# Fitting an antibody to a nucleotidyltransferase surface

The surface this antibody Fv covers belongs to a nucleotidyltransferase domain-containing protein from Bacteroidota. It consists mainly of two helices, both carrying acidic side chains, and an adjoining loop with a tryptophan and a proline. All structures and outcomes here come from a structural model, so they are plausible predictions that no experiment has checked.

Target: MNQFGLSDQNMKEITEVLERYPQVHKAVIYGSRATGTYRPGSDIDLTLFGDESLTRDVLLMIMSDIEDTWIPHFVDLSIFDHIQNEALKEKISRQGKVFYEKKKMDSAARADQSA

Starting antibody: VH: EVQLQQSGAELVKPGASVKLSCTASGFTYRNYIIHWVKQRPEQGLEWIGRIFTSTGDTKYDPKFQGKATITADTSSNTAYLQLSSLTSEDTAVYYCARASFRGYWGQGTTLTVSS VL: DIVLTQSQKFMSTSVGDRVSVTCKASQNIDYEWAWYQQKPGQSPKALIYSENARASGVPDRFTGSGSGTDFTLTISNVQSEDLAEYFCQQWYSGLGTFGGGTKLEIK

Predicted starting complex, target first:
Amino acid sequence: MNQFGLSDQNMKEITEVLERYPQVHKAVIYGSRATGTYRPGSDIDLTLFGDESLTRDVLLMIMSDIEDTWIPHFVDLSIFDHIQNEALKEKISRQGKVFYEKKKMDSAARADQSA
Amino acid sequence: EVQLQQSGAELVKPGASVKLSCTASGFTYRNYIIHWVKQRPEQGLEWIGRIFTSTGDTKYDPKFQGKATITADTSSNTAYLQLSSLTSEDTAVYYCARASFRGYWGQGTTLTVSS
Amino acid sequence: DIVLTQSQKFMSTSVGDRVSVTCKASQNIDYEWAWYQQKPGQSPKALIYSENARASGVPDRFTGSGSGTDFTLTISNVQSEDLAEYFCQQWYSGLGTFGGGTKLEIK
């Protein structure tokens, strides 16, 4: 179990999805799992960072893939730059922790991610 | 409503190859994760592997490396399981499924390998 | 490799009884496990995942328990429609390994 109360395989279920999307540069976890106040059944609150290629359509594709994983928790997913609620953005900035960050890719690194 | 429709029963000779199909319908999104599962009466359920239909990324159980090839065609919402160098051990029912615990399983395809 | 062992291949019970199907993992798999039901002539269906989360539509008489290496599916007040084969599955390794199955007969 890591600091978020997630096993290594819990992390892999989500990060394997995120790695398939070059539009996602970083994911930040917030809420109870970021502050350590989670319960075993708590949601996973994630917000994504990227450039203009990280669109709502891409977000919906990522949500669909996450729903097909073995992760037992609900994953609440958003794009940080699309959040309209300024109080929520401030909360994320205060509490949030890096969940996933895309490595700078080269040909060798991509080959290592192959099954 | 999400549905997974599998191709019809196959009777093939040893040494041949076969390609089984699994077509998804009723999705809100065009992408999903498809798993393939083999079932023989005395061997129970055996997980073969899975594919991200959006990217073609696959993962296999080592027992099926070299035997099974999973592919997908996003334009037809169809995933495929190809089995090569068929033997009597490949005689089984093959299921496709979305891996989520929501229970979206195809109806199964019976493959018989007989001289 | 993670091996799941269901030591009882066949079990027999009666309507109204309480029955437990067991599964043993070759190593600690935390809560990354599930139980599936397959009725005769049907596709498998998820019942219980992670300790005791029920899949949609599964009656509350189905419960799961255990962690680490020993896992149990318990069926309280067994009904005739519970005639099925029951499989455990792990996903701790990122591979969806199943146990060998337990066939439940209802008398």

H: and L: mark the antibody's heavy and light chains, and unprefixed residues belong to the target. Numbering runs sequentially along each chain. Every variant is built on, and compared with, the running best, initially the starting antibody.

## Around the tryptophan loop

L:G94I is predicted to impair binding severely. The glycine in CDR-L3 only grazes Q9 and W70, and with isoleucine the model finds no reliable pose. A branched side chain may not fit here, or the loop may need glycine's flexibility.

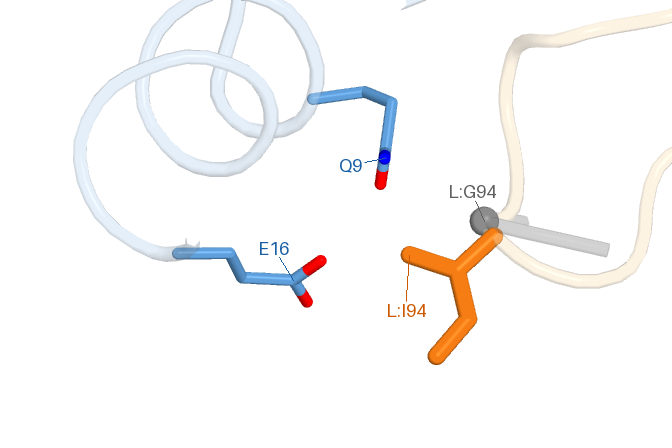
L:G94I overlaid on the earlier pose near Q9 and E16, with the old side chain gray, the new one orange and target residues blue. Here and below, any dashes link polar atoms that lie close in one sampled model; the description keeps to bonds found in a majority of the models.

With H:F101E, the antibody is far less likely to bind, by the model. The phenylalanine rests against W70, whereas the glutamate variant has no dependable placement. A negative charge probably suits neither that ring nor the acidic surface nearby.

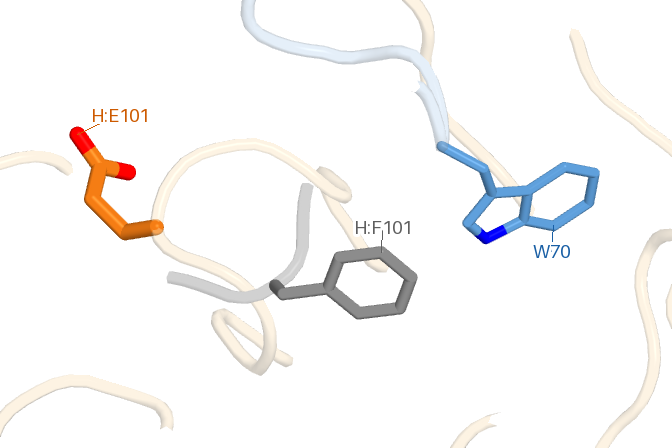
H:F101E overlaid on the earlier pose, beside W70.

## Along the first helix

H:F52R comes out behind in the prediction. Phenylalanine lies against V17, R20 and D65. Arginine forms a salt bridge with D65 but also brings its positive charge close to R20. The pose shifts: the light chain reaches M1 and P40, while H:N31 loses M61 and H:R50 loses its salt bridge to E16. One new ion pair apparently cannot cover those costs.

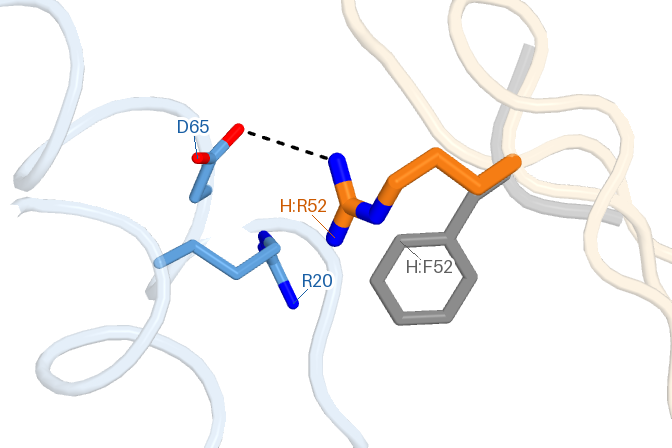
H:F52R with R20 and D65, the old binder overlaid on the new pose.

Together, H:R50E, L:Q89L and L:S93Y are expected to hurt badly. H:R50 pairs with E16, while the light-chain residues merely brush W70 and Q9, respectively. No credible pose remains. Repulsion from E16 is a natural suspect, though the substitutions cannot be judged separately.

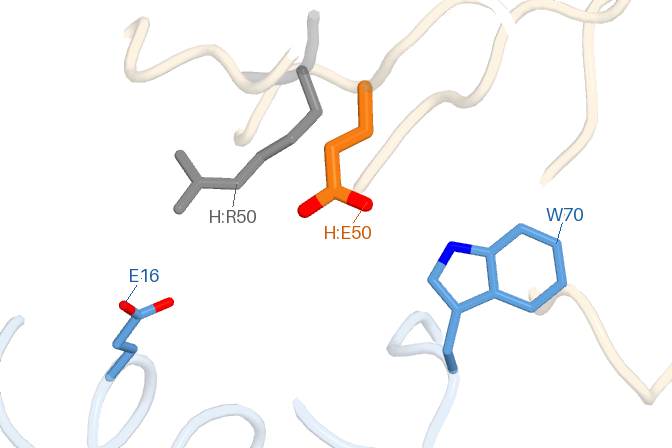
H:R50E with E16 and W70.

The modelled interface deteriorates sharply with L:E32R. Glutamate hydrogen-bonds to S7 and N10, and arginine leaves the complex without a convincing arrangement. Its greater length and inability to accept those hydrogen bonds may explain why.

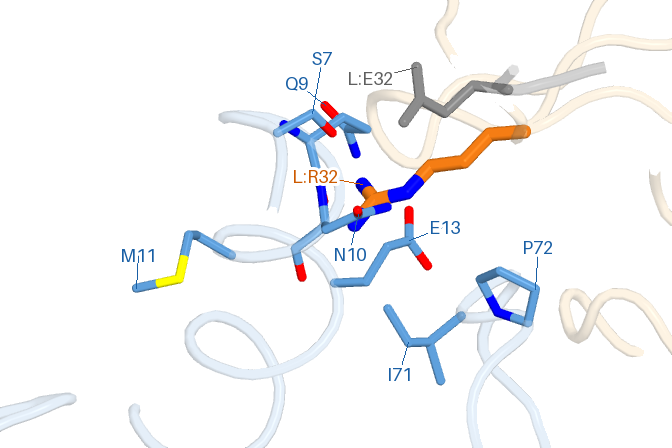
L:E32R overlaid on the earlier pose, amid S7, Q9, N10, M11, E13, I71 and P72.

## The second helix and its neighbors

The combination of H:N31S, H:Y32F and L:Y49A is predicted to improve binding, and becomes the running best. Serine keeps asparagine's packing on M61 and hydrogen bonds to S64 and D65, but drops those to Y21 and the M61 backbone. Position H:32 stays in glancing contact, and alanine mostly withdraws from P72.

Elsewhere, H:S54 picks up the bond to Y21, L:Y31 meets M1 and L:E51 meets P40, while H:F101 leaves W70. Smaller side chains may let the antibody settle differently, but no single substitution can take the credit.

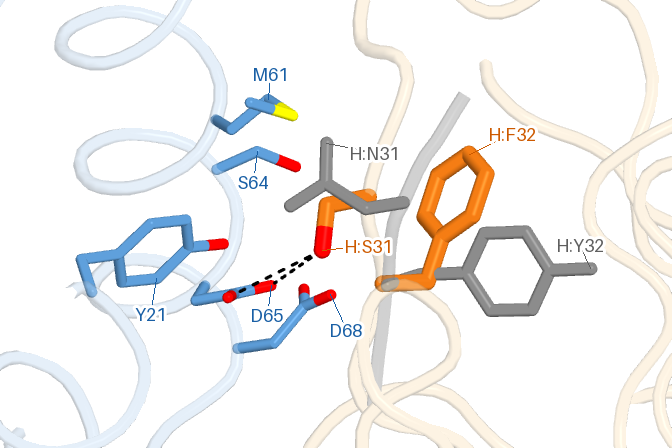
H:N31S and H:Y32F with Y21, M61, S64, D65 and D68.

H:R102L falls far behind in the prediction. Arginine lies against E67 and hydrogen-bonds to its backbone, while leucine makes no lasting contact. Removing a positive charge beside this acidic stretch may also matter.

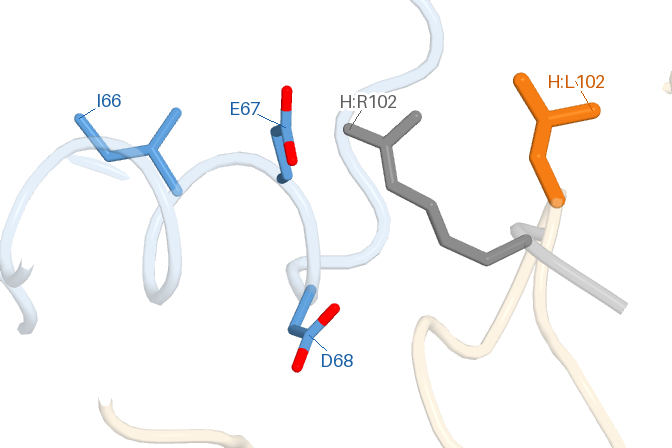
H:R102L near I66, E67 and D68.

H:S31N, H:D57R and H:F101L jointly make binding much less likely, by the model. The restored asparagine bonds to Y21 but lacks serine's contacts with M61, S64 and D65. Arginine forfeits the aspartate's salt bridge to R20, and leucine gains packing on P72. H:F52 also leaves V17, H:S54 leaves Y21 and H:K59 leaves E16. Like charges near R20 could contribute to this broad loosening.

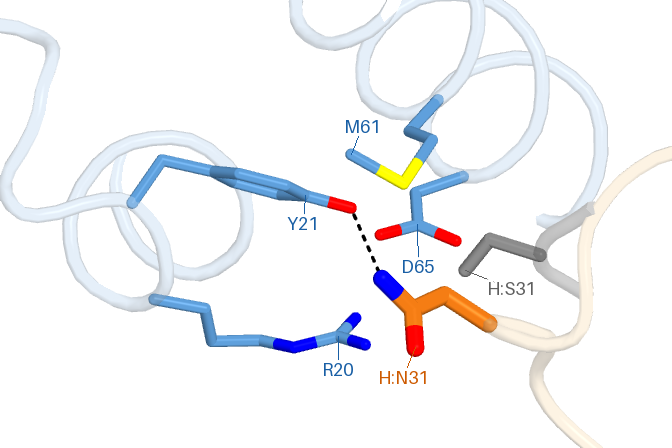
H:S31N with R20, Y21, M61 and D65.

## Where the third loops meet the target

L:G94H is expected to hurt considerably. Glycine's faint contacts with Q9 and W70 give way to an unresolved pose. Histidine is more polar than isoleucine yet fares similarly, pointing toward space or backbone shape as the constraint.

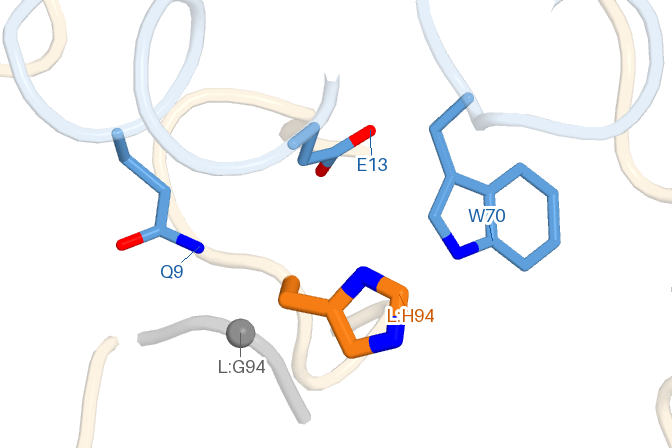
L:G94H near Q9, E13 and W70.

For H:A99D, L:Y31D and L:Y92L together, the modelled interface deteriorates greatly. Beforehand, H:A99 skims D68, T69 and W70, L:Y31 rests on M1, and L:Y92 grazes Q9. Afterward, the model cannot place the antibody with confidence. An aspartate near D68 could be repelled, although the cause is not isolated.

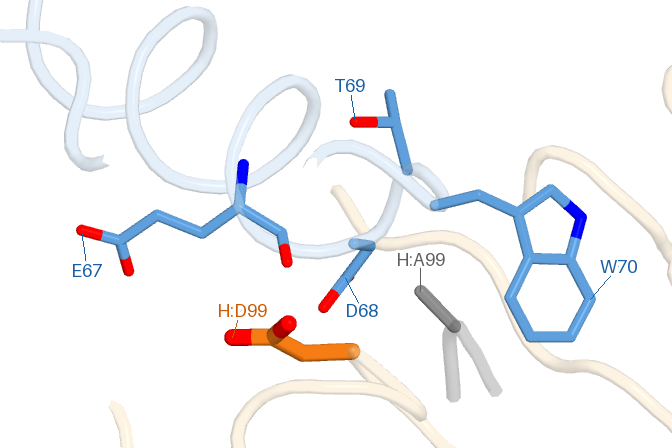
H:A99D beside E67, D68, T69 and W70.

L:Y92H comes out ahead in the prediction and is carried forward. Both rings only brush Q9. L:E51 gains a hydrogen bond to the G41 backbone, while H:S54 releases Y21 and H:R102 releases E67. These contacts do not readily explain the gain, but they suggest the E67 bond itself is dispensable.

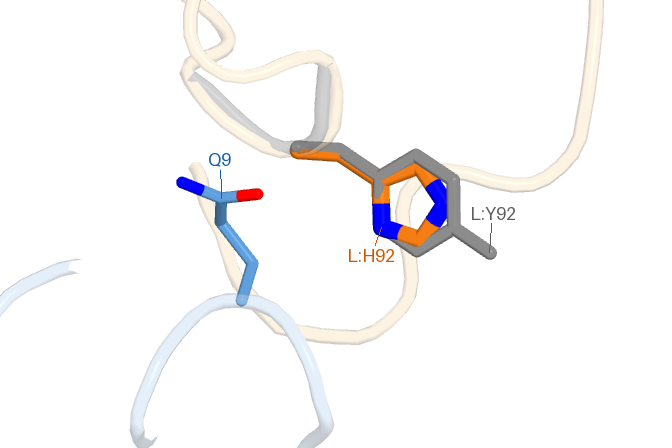
L:Y92H beside Q9.

L:G94E is predicted to impair binding heavily. Glutamate still grazes Q9 but no longer W70, and the bond from L:E51 to G41 disappears. A third kind of side chain thus appears to fit poorly in glycine's place.

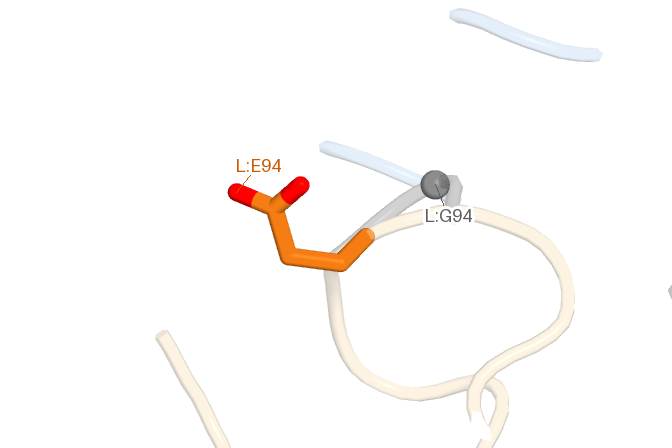
L:G94E, the old binder overlaid on the new pose, with no target residue close enough to draw.

Combining H:A99K, L:A49Y and L:W91G leaves the antibody far less likely to bind, by the model. The alanines sit against D68 and P72, respectively, and the tryptophan spans Q9, E13, W70, I71 and P72. The variant has no trustworthy pose. Deleting that broad ring is a plausible cause, though the enlarged side chains may share the blame.

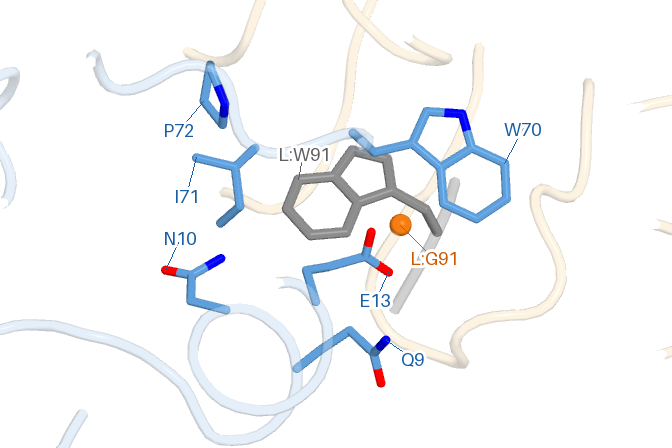
L:W91G overlaid on the earlier pose, with Q9, N10, E13, W70, I71 and P72.

The set H:S100R, H:F101W and L:G94D comes out far behind in the prediction. Arginine retains packing on W70 and trades serine's hydrogen bond there for bonds to the backbone of I66, T69 and I71. Tryptophan adds W70 to phenylalanine's contact with P72, and L:W91 gains a backbone bond to Q9. Aspartate pairs with K12 but sits near the like-charged E16. The extra contacts may be outweighed by that repulsion or by losing the glycine.

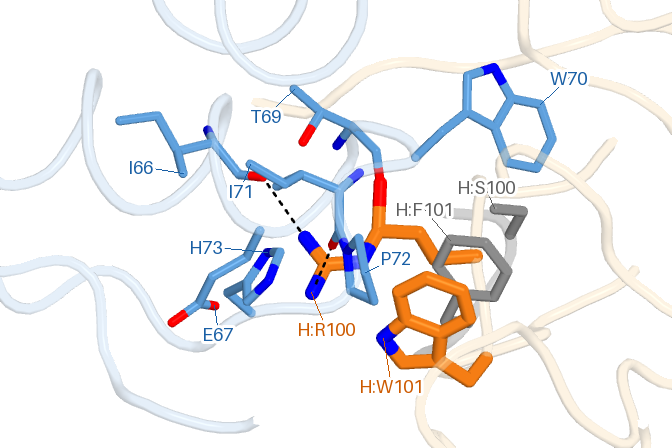
H:S100R and H:F101W with I66, E67, T69, W70, I71, P72 and H73.

## The heavy chain across R20 and W70

The modelled interface improves with H:T55D, which becomes the running best. Threonine simply lies against R20, while aspartate keeps that packing and adds a salt bridge alongside the one from H:D57. H:F52 also gains contact with E16. An acid probably works here because it faces a positive spot on a largely acidic surface.

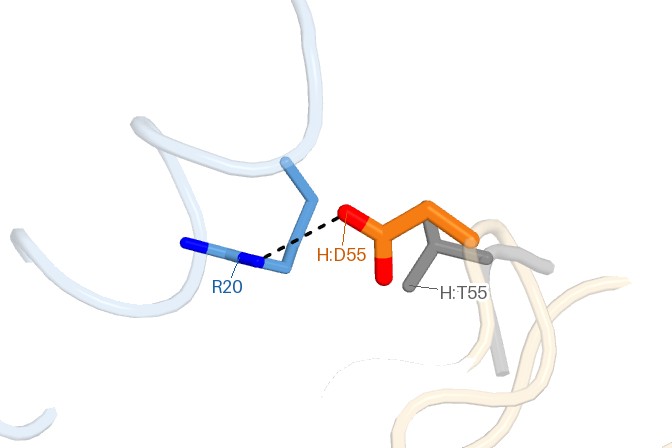
H:T55D beside R20.

H:A99V leaves predicted binding essentially unchanged and is not kept. Both residues pack against W70. L:Q89 gains packing and a hydrogen bond there, and H:S54 meets Y21, without evident benefit. The position seems to tolerate a slightly larger nonpolar group.

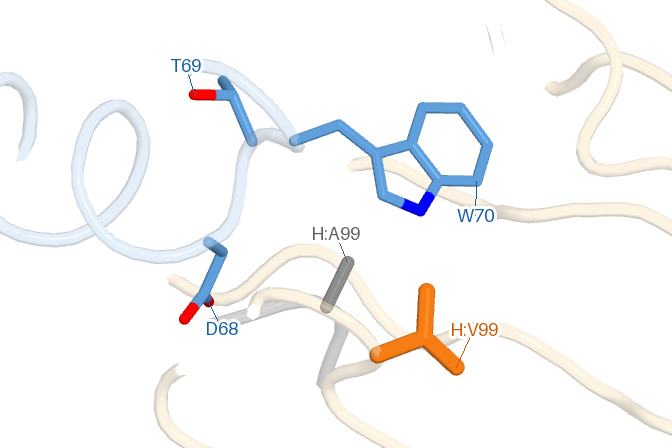
H:A99V with D68, T69 and W70.

H:Y29L, H:S54D and L:G94H together are expected to hurt substantially. The tyrosine covers L60 and S64, the serine skims R20, Y21 and D65, and the glycine grazes Q9 and W70. No reliable pose emerges. Since L:G94H alone was already strongly disfavored, this says little about the other two.

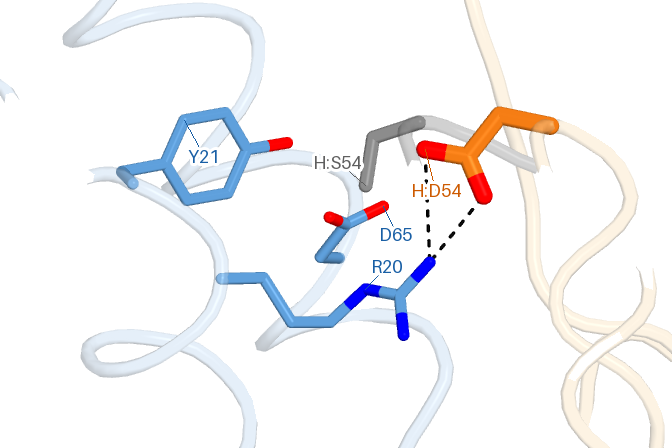
H:S54D near R20, Y21 and D65.

## What this surface wants

The best design overall carries H:N31S, H:Y32F, H:T55D, L:Y49A and L:Y92H. Its interface is modelled with confidence, and it is predicted to be far more likely to bind than the starting antibody.

Final antibody: VH: EVQLQQSGAELVKPGASVKLSCTASGFTYRSFIIHWVKQRPEQGLEWIGRIFTSDGDTKYDPKFQGKATITADTSSNTAYLQLSSLTSEDTAVYYCARASFRGYWGQGTTLTVSS VL: DIVLTQSQKFMSTSVGDRVSVTCKASQNIDYEWAWYQQKPGQSPKALIASENARASGVPDRFTGSGSGTDFTLTISNVQSEDLAEYFCQQWHSGLGTFGGGTKLEIK

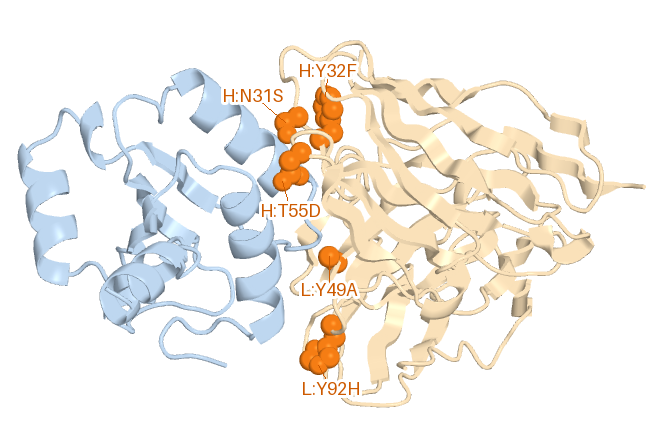
The final complex, with the target pale blue, the antibody pale orange and side chains that differ from the start as orange spheres.

The predictions favor charges matched to their immediate neighbors: acids at H:55 and H:57 for R20, with H:R50 and H:K59 facing E16 and H:R98 facing D68. They also favor keeping H:R102 over leucine, and glutamate at L:32 near S7.

Aromatic side chains carry much of the modelled packing. L:W91 spans the first helix and the tryptophan loop, H:F52 covers V17 and R20, and H:Y29 covers L60. H:H35, H:W47 and a small nonpolar residue at H:99 surround W70, with H:F101 on P72. Serine at H:31 supplies compact hydrogen bonding to Y21 and D65.

The model disfavors arginine at H:52 or L:32, glutamate at H:101, and every tested replacement of L:G94. Even where an added side chain could make new contacts, the predictions favor leaving that glycine in place.